Engineer: The target is a bacterial RNA-binding S4 domain-containing protein, with this sequence: MMEQAIVIDSDFIRLDALMKLANWANSGGEAKHLIQEGGVRVNGTACLERSKKIRPGDRVSFAAKTLLVTRAAAVSPKQ

The starting binder is this nanobody: QVQLQESGGGLVQAGGSLRLSCAASGRTFSIVFMGWFRQAPGKEREFVAAILWRFGYTNYADSVKGRFTISRDNAKNTVYLQMNSLKPEDTAVYYCAALPRGSNPDTSYYWGQGTQVTVSS

Predicted starting complex, target first:
């Protein structure tokens, strides 16, 4: 299973917005259909809720591709 | 249970085209999407293309966008992969895959046996 990281700028992102950010869907309607048809998993479980809040550390899967969601502030330089 | 049978693989010169077919049989009513993956020697299996069964939305790996086209025939439960402008790096065993609808985390893809595509330079 292929896994890649994707970075978000906030504490969470909606699942439908994440699908668009990852270029897995071209529109909100396409994202809605992919999610509601059961083609998207969150942390290994099918998720039918397009507004599901996805947070850093979550894994989202579609078509055997997996995104590890990360946050830009997750890498904090220590001085 | 779903059975998948690929066809259309073979040997082709770089720049050429091939069309792969995958026919699904058995309990096909629950399929969410069908698609294609490929595996080159010594590499992990990678996603190529998928089509969402009900709505026809397509998704492609970046490496094949603009060269490959996935399509389906609803009446025959069949998906096609039209591969144009083939390159030697497209050489792989191509596997058809189907994802059934379900909420069980143990639900897995169904896979075909694969068809060899060889692109010579």

Where does it sit?

Analyst: All structures and binding outcomes here are computed, not measured. Numbering is sequential along each chain, with no antibody scheme. The binder's CDR2 lies against a target helix carrying E30, H33, L34 and E37. Its CDR1, CDR3 and framework cover the target's F62, A63, A64 and K65, and CDR3 also reaches the target's G39 and R41.

Engineer: The binder's F55, in CDR2, rests against the target's H33 and E37. Would you expect F55N to destabilise the complex?

Analyst: Yes, the complex is likely destabilised. The variant has no reliable pose, so its contacts are unknown. A small amide probably cannot cover the helix as the ring does. The start remains the best design so far.

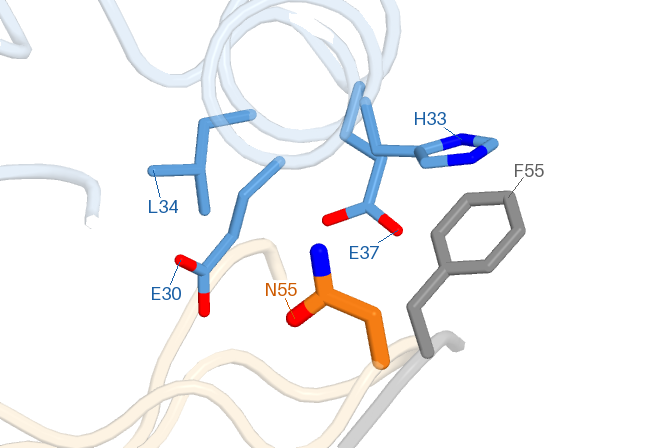
F55N near the target's E30, H33, L34 and E37, with the old side chain gray, the new one orange and target residues blue. These views use one predicted model apiece and draw its polar contacts as dashes; the text counts only contacts that most of the models share.

Engineer: F55E replaces the same ring with an acid. Up, down, or flat for predicted binding?

Analyst: Down, with no dependable placement. Beyond losing the ring, it would put a negative charge near the target's E37, which may add repulsion.

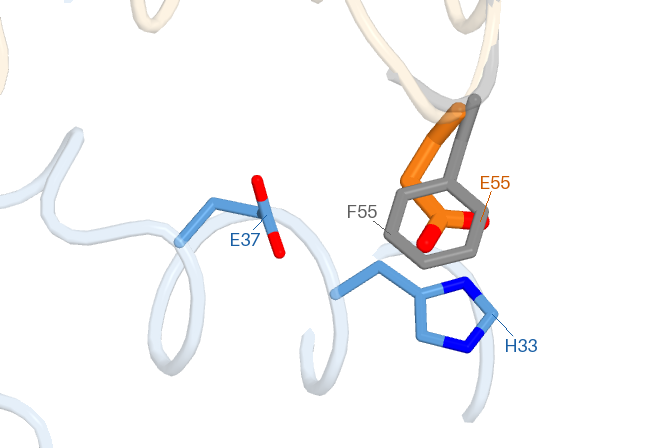
F55E laid onto the earlier design's pose, with the target's H33 and E37.

Engineer: F55Q puts a neutral side chain of similar length there. Describe the change in predicted affinity.

Analyst: Predicted affinity falls, and the pose is uncertain. Charge alone therefore cannot explain these losses. The missing flat, nonpolar surface is the likelier common cause.

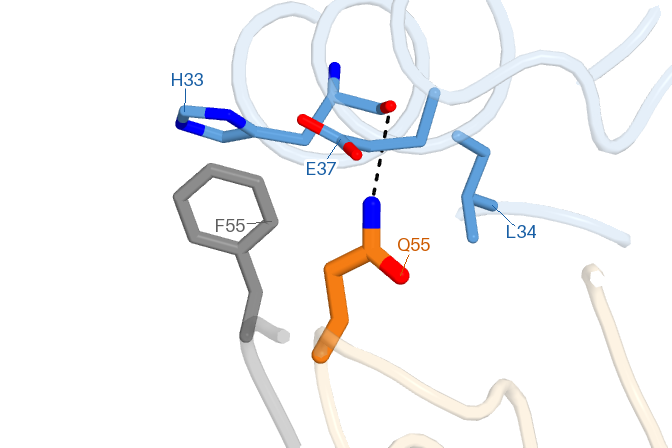
F55Q with the target's H33, L34 and E37.

Engineer: In CDR2, Y57 contacts the target's E30 and hydrogen-bonds to its H33, while N59 bonds to the target's W24 backbone and touches its F62. In CDR3, N104 grazes the target's R41. How is predicted binding affected by Y57H, N59W and N104W together?

Analyst: Negatively, and the binder cannot be placed with confidence. Histidine may fall short of tyrosine's reach, and tryptophan may crowd position 59, but the mutations cannot be judged separately. None is kept.

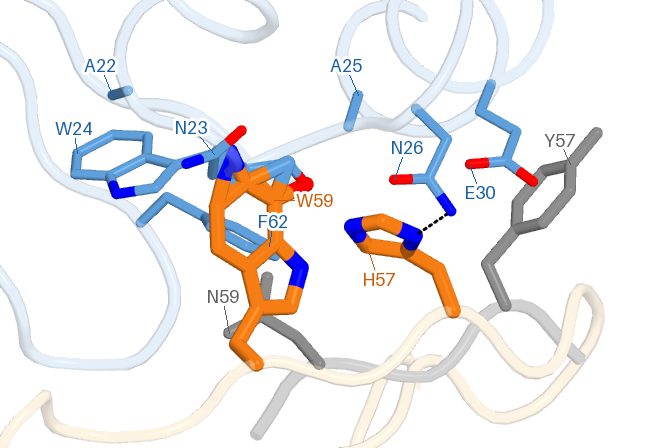
Y57H and N59W near the target's N23, W24, E30 and F62.

Engineer: The binder's R101, in CDR3, forms a salt bridge with the target's E37 and a hydrogen bond to its backbone. Give a verdict on R101D: tighter, looser, or the same?

Analyst: Looser, by prediction, with no trustworthy pose. Aspartate would turn an attractive pair into neighbouring negative charges, which suggests this position benefits from being positive.

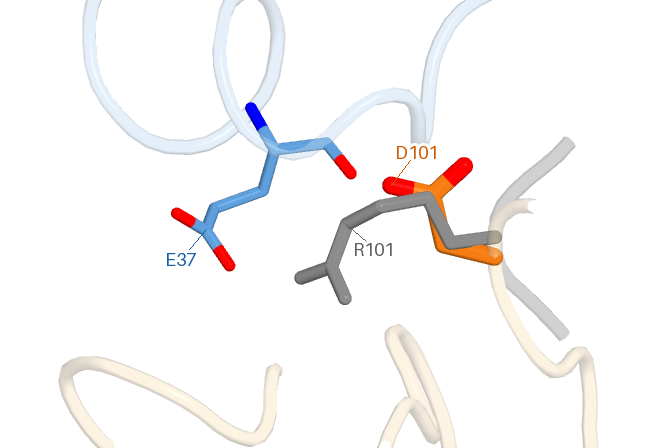
R101D laid onto the earlier design's pose, with the target's E37.

Engineer: L52, in CDR2, nestles against the target's H33 and L34. In CDR3, G102 brushes the target's A46, and S103 its T45 and A46. Would you expect L52Y, G102F and S103G to destabilise the complex?

Analyst: Yes, it is likely destabilised, and the contacts are unresolved. Tyrosine may be too large against the helix, or moving the glycine may reshape CDR3. The start is still the best design so far.

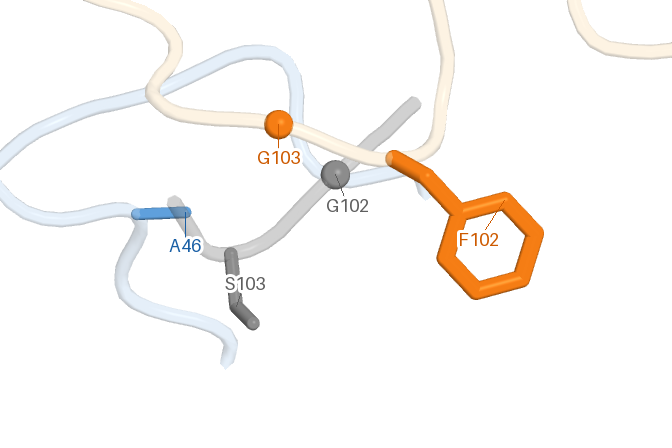
G102F and S103G laid onto the earlier design's pose, with the target's A46.

Engineer: P105, in CDR3, only skims the target's R41, G44 and T45. Up, down, or flat for predicted binding after P105A?

Analyst: About flat. Alanine makes the same glancing contacts, so the proline ring seems to contribute little. The mutation is not carried forward.

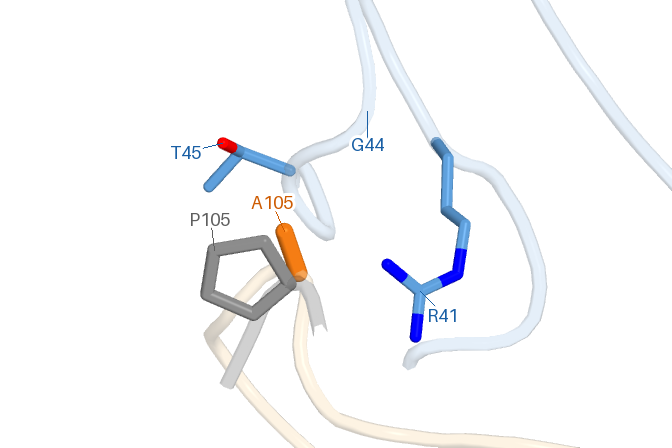
P105A with the target's R41, G44 and T45.

Engineer: The binder's A50, in CDR2, has no steady contact with the target. Describe the change in predicted affinity from A50V.

Analyst: Predicted affinity rises. Valine reaches the target's F62 and A63, and the binder's N59 gains a hydrogen bond to the target's N23 backbone. The extra methyl groups probably fill a gap over this nonpolar patch. The A50V variant becomes the best design so far.

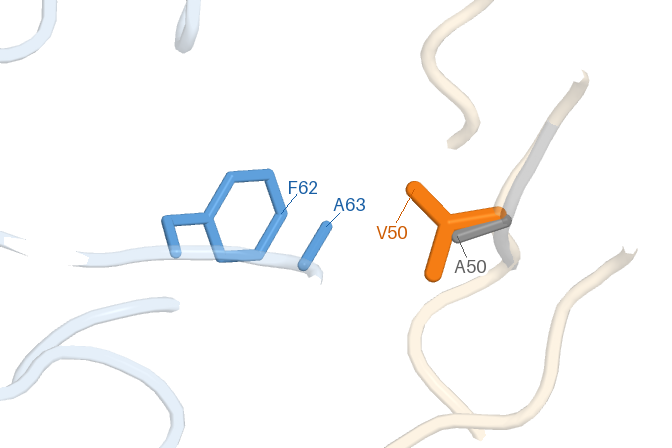
A50V with the target's F62 and A63.

Engineer: On that design, F55 still lies against the target's H33 and E37. How is predicted binding affected by F55R?

Analyst: Negatively, by a large margin, and no convincing pose emerges. Arginine could in principle pair with the target's E37, but the binder's R54 and R101 already do. Another positive charge apparently does not make up for the lost ring.

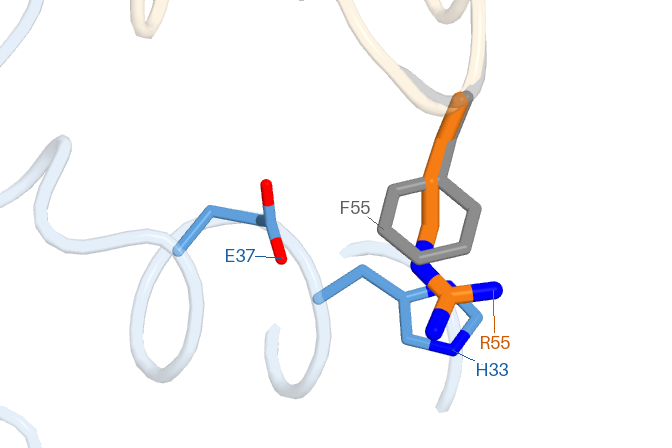
F55R laid onto the earlier design's pose, with the target's H33 and E37.

Engineer: F33, in CDR1, covers the target's F62 and A63. R54, in CDR2, forms a salt bridge with the target's E37. Y109, in CDR3, lies against the target's A63 and A64 and hydrogen-bonds to their backbone. What is the verdict on F33I, R54K and Y109R: tighter, looser, or the same?

Analyst: Much looser in the prediction, with the placement unclear. Lysine keeps the charge, so I suspect the removal of aromatic rings around the target's A63, though this design cannot isolate that.

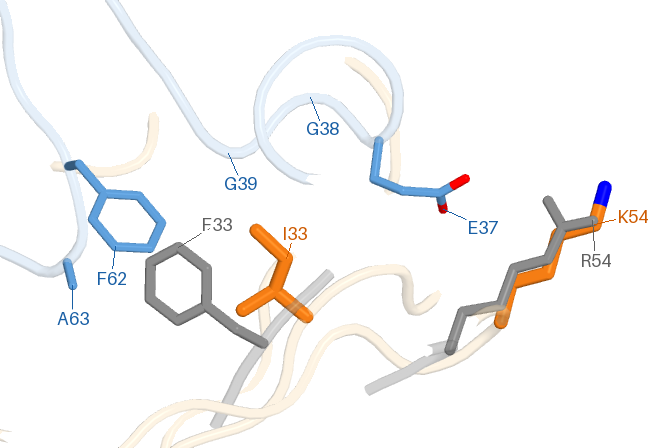
F33I and R54K near the target's E37, F62 and A63.

Engineer: The binder's L52 now contacts the target's H33, L34 and E37. L99, in CDR3, lightly touches the target's G38, G39 and R41, and Y109 sits as before. Would you expect L52V, L99V and Y109N to destabilise the complex?

Analyst: Yes, it is likely destabilised severely, and no pose is credible. Every replacement is smaller, so together they may leave gaps across the interface. A50V alone remains the best design so far.

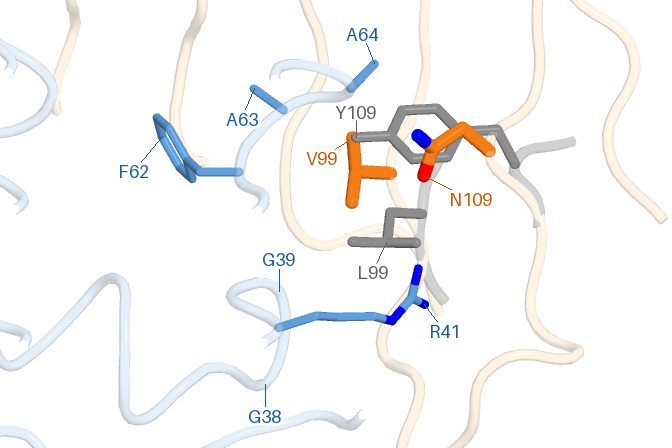
L99V and Y109N near the target's G38, G39, R41, A63 and A64.

Engineer: Y109F removes just the hydroxyl from the tyrosine that meets the target's A63 and A64. Up, down, or flat for predicted binding?

Analyst: Down. The ring still lies against both alanines, but the hydrogen bonds to their backbone disappear. That suggests the hydroxyl contributes in this design, so tyrosine stays.

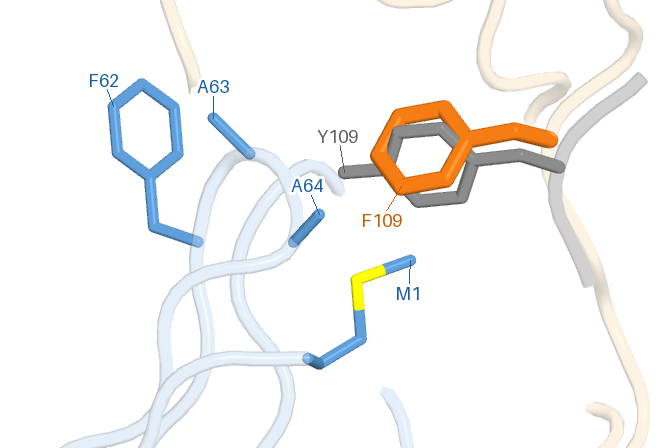
Y109F with the target's M1, F62, A63 and A64.

Engineer: Take the binder's F33, over the target's F62 and A63. Describe the change in predicted affinity from F33W.

Analyst: Predicted affinity rises. Tryptophan sits against the target's A63, while the binder's Y109 loses its hydrogen bond to that residue's backbone. The contacts don't explain the gain, though a broader ring may bury more surface. F33W joins A50V in the best design so far.

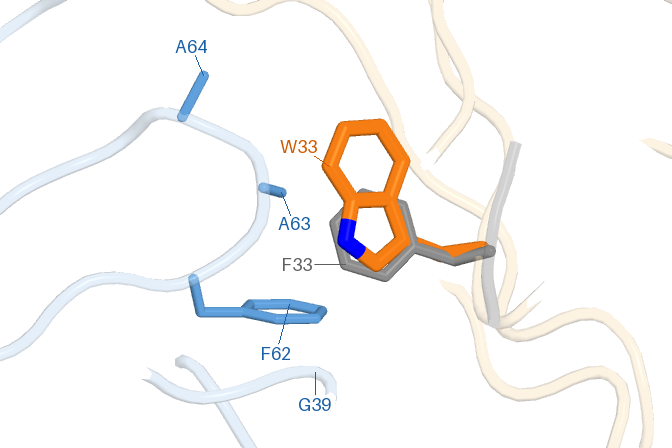
F33W with the target's G39, F62, A63 and A64.

Engineer: The binder's P105 now grazes only the target's G44 and T45. How is predicted binding affected by P105I?

Analyst: It isn't, really. Isoleucine finds no lasting contact, and although the binder's Y109 gains a hydrogen bond to the target's R41, there is no clear benefit. The position seems peripheral, and the mutation is left behind.

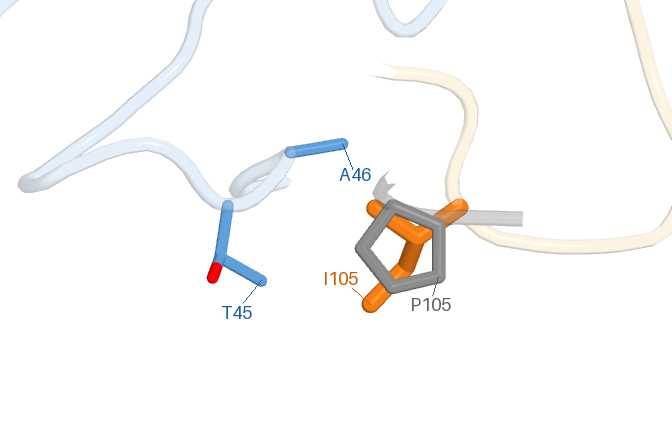
P105I with the target's T45 and A46.

Engineer: Consider F55R, S103V and P105Y together. F55 contacts the target's H33 and E37, S103 has no consistent partner, and P105 skims the target's G44 and T45. Tighter, looser, or the same?

Analyst: Predicted binding is far looser, and the pose is unsettled. F55R brings a large predicted loss by itself, so it is the likely cause. This says little about the CDR3 mutations.

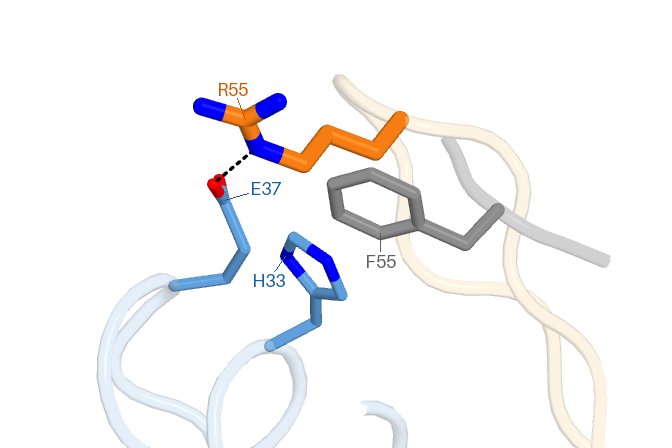
F55R with the target's H33 and E37.

Engineer: Within CDR3, R101 holds the target's E37 by a salt bridge and a backbone hydrogen bond, P105 brushes its G44 and T45, and T107 makes a backbone hydrogen bond with its R41. Would you expect R101K, P105Y and T107Q to destabilise the complex?

Analyst: No, the complex is likely stabilised. Lysine keeps the salt bridge but not the backbone bond, and neither Y105 nor Q107 touches the target steadily. These contacts don't account for the improvement, and no single mutation can take the credit. All three join A50V and F33W in the best design so far.

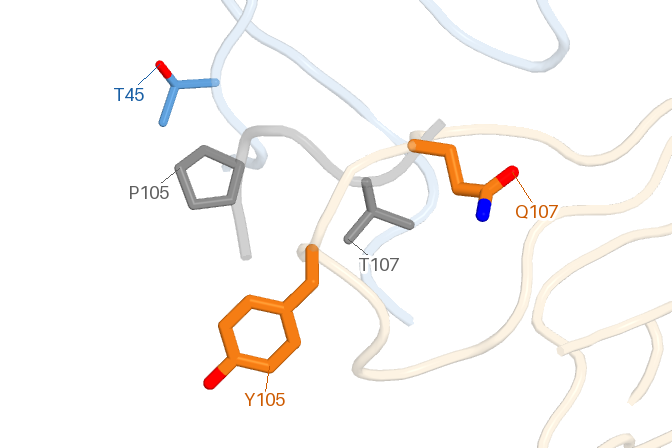
P105Y and T107Q with the target's T45.

Engineer: F55 still rests against the target's H33 and E37. Y57 contacts the target's E30 and hydrogen-bonds to its H33, and S108, in CDR3, just reaches its R41. Up, down, or flat for predicted binding after F55W, Y57E and S108A?

Analyst: Sharply down, without a reliable pose. Y57E removes a ring and would put an acid near the target's E30, a plausible cause. Tryptophan may also be too bulky at 55, but this combination cannot tell us.

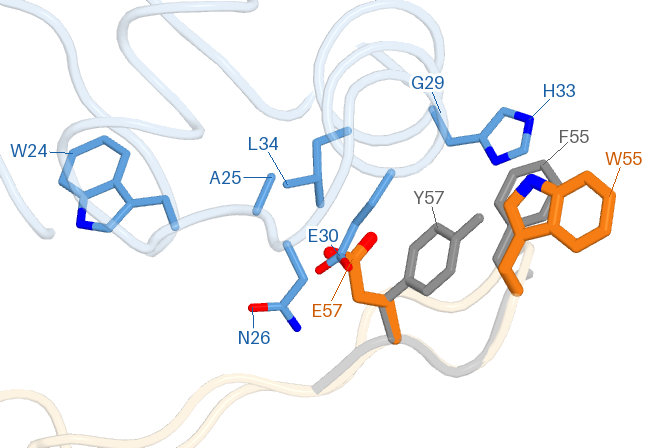
F55W and Y57E laid onto the earlier design's pose, near the target's W24, E30, H33 and L34.

Engineer: F55D swaps that phenylalanine, against the target's H33 and E37, for a short acid. Describe the change in predicted affinity.

Analyst: Predicted affinity falls steeply, and the binder's placement is uncertain. As with the other polar replacements, losing the ring probably matters, and repulsion from the target's E37 may compound it.

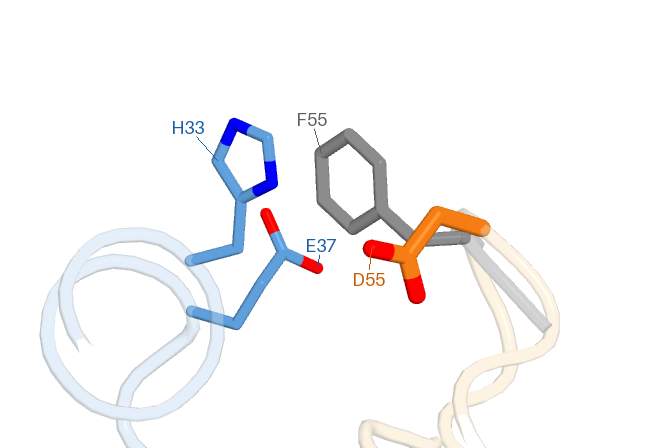
F55D laid onto the earlier design's pose, with the target's H33 and E37.

Engineer: Which design is best overall?

Analyst: The one carrying F33W, A50V, R101K, P105Y and T107Q. It is predicted to bind far better than the start, though its modelled interface is only moderately confident. Its sequence is: QVQLQESGGGLVQAGGSLRLSCAASGRTFSIVWMGWFRQAPGKEREFVAVILWRFGYTNYADSVKGRFTISRDNAKNTVYLQMNSLKPEDTAVYYCAALPKGSNYDQSYYWGQGTQVTVSS

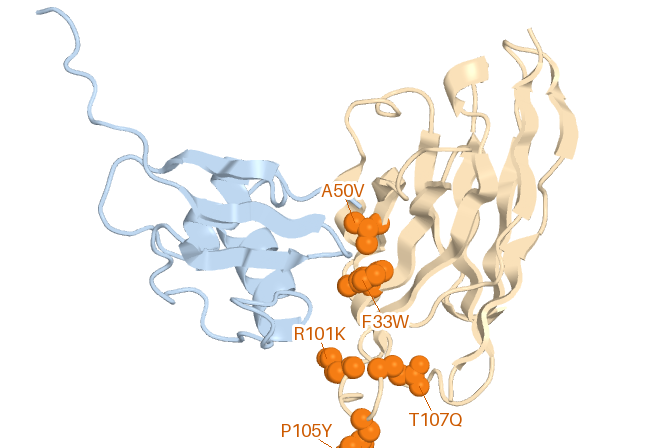
The whole final complex, with the target pale blue, the binder pale orange and the side chains that differ from the start as orange spheres.

Engineer: So what does this target want from a binder?

Analyst: Along the target's helix, the predictions favor nonpolar and aromatic cover. The binder's F55 against the target's H33 and E37 is the clearest case. L52 and Y57 complete that face, though they change only in combinations, so their individual importance is less certain. The target's E37 pairs with positive side chains at binder positions 54 and 101, and either arginine or lysine makes the salt bridge from 101.

Over the target's F62 and A63, the predictions favor somewhat larger hydrophobic residues, valine at binder position 50 and tryptophan at 33. The framework's F37 and F47 extend the cover to the target's A64 and K65, and the binder's N59 hydrogen-bonds to the target's N23 backbone and K65. Tyrosine is preferred to phenylalanine at 109, although its backbone bonds are absent from the final model. Position 105 appears tolerant.

The predictions argue against polar or charged replacements at binder position 55, acids facing the target's E37 and, more tentatively, shrinking several interface side chains at once.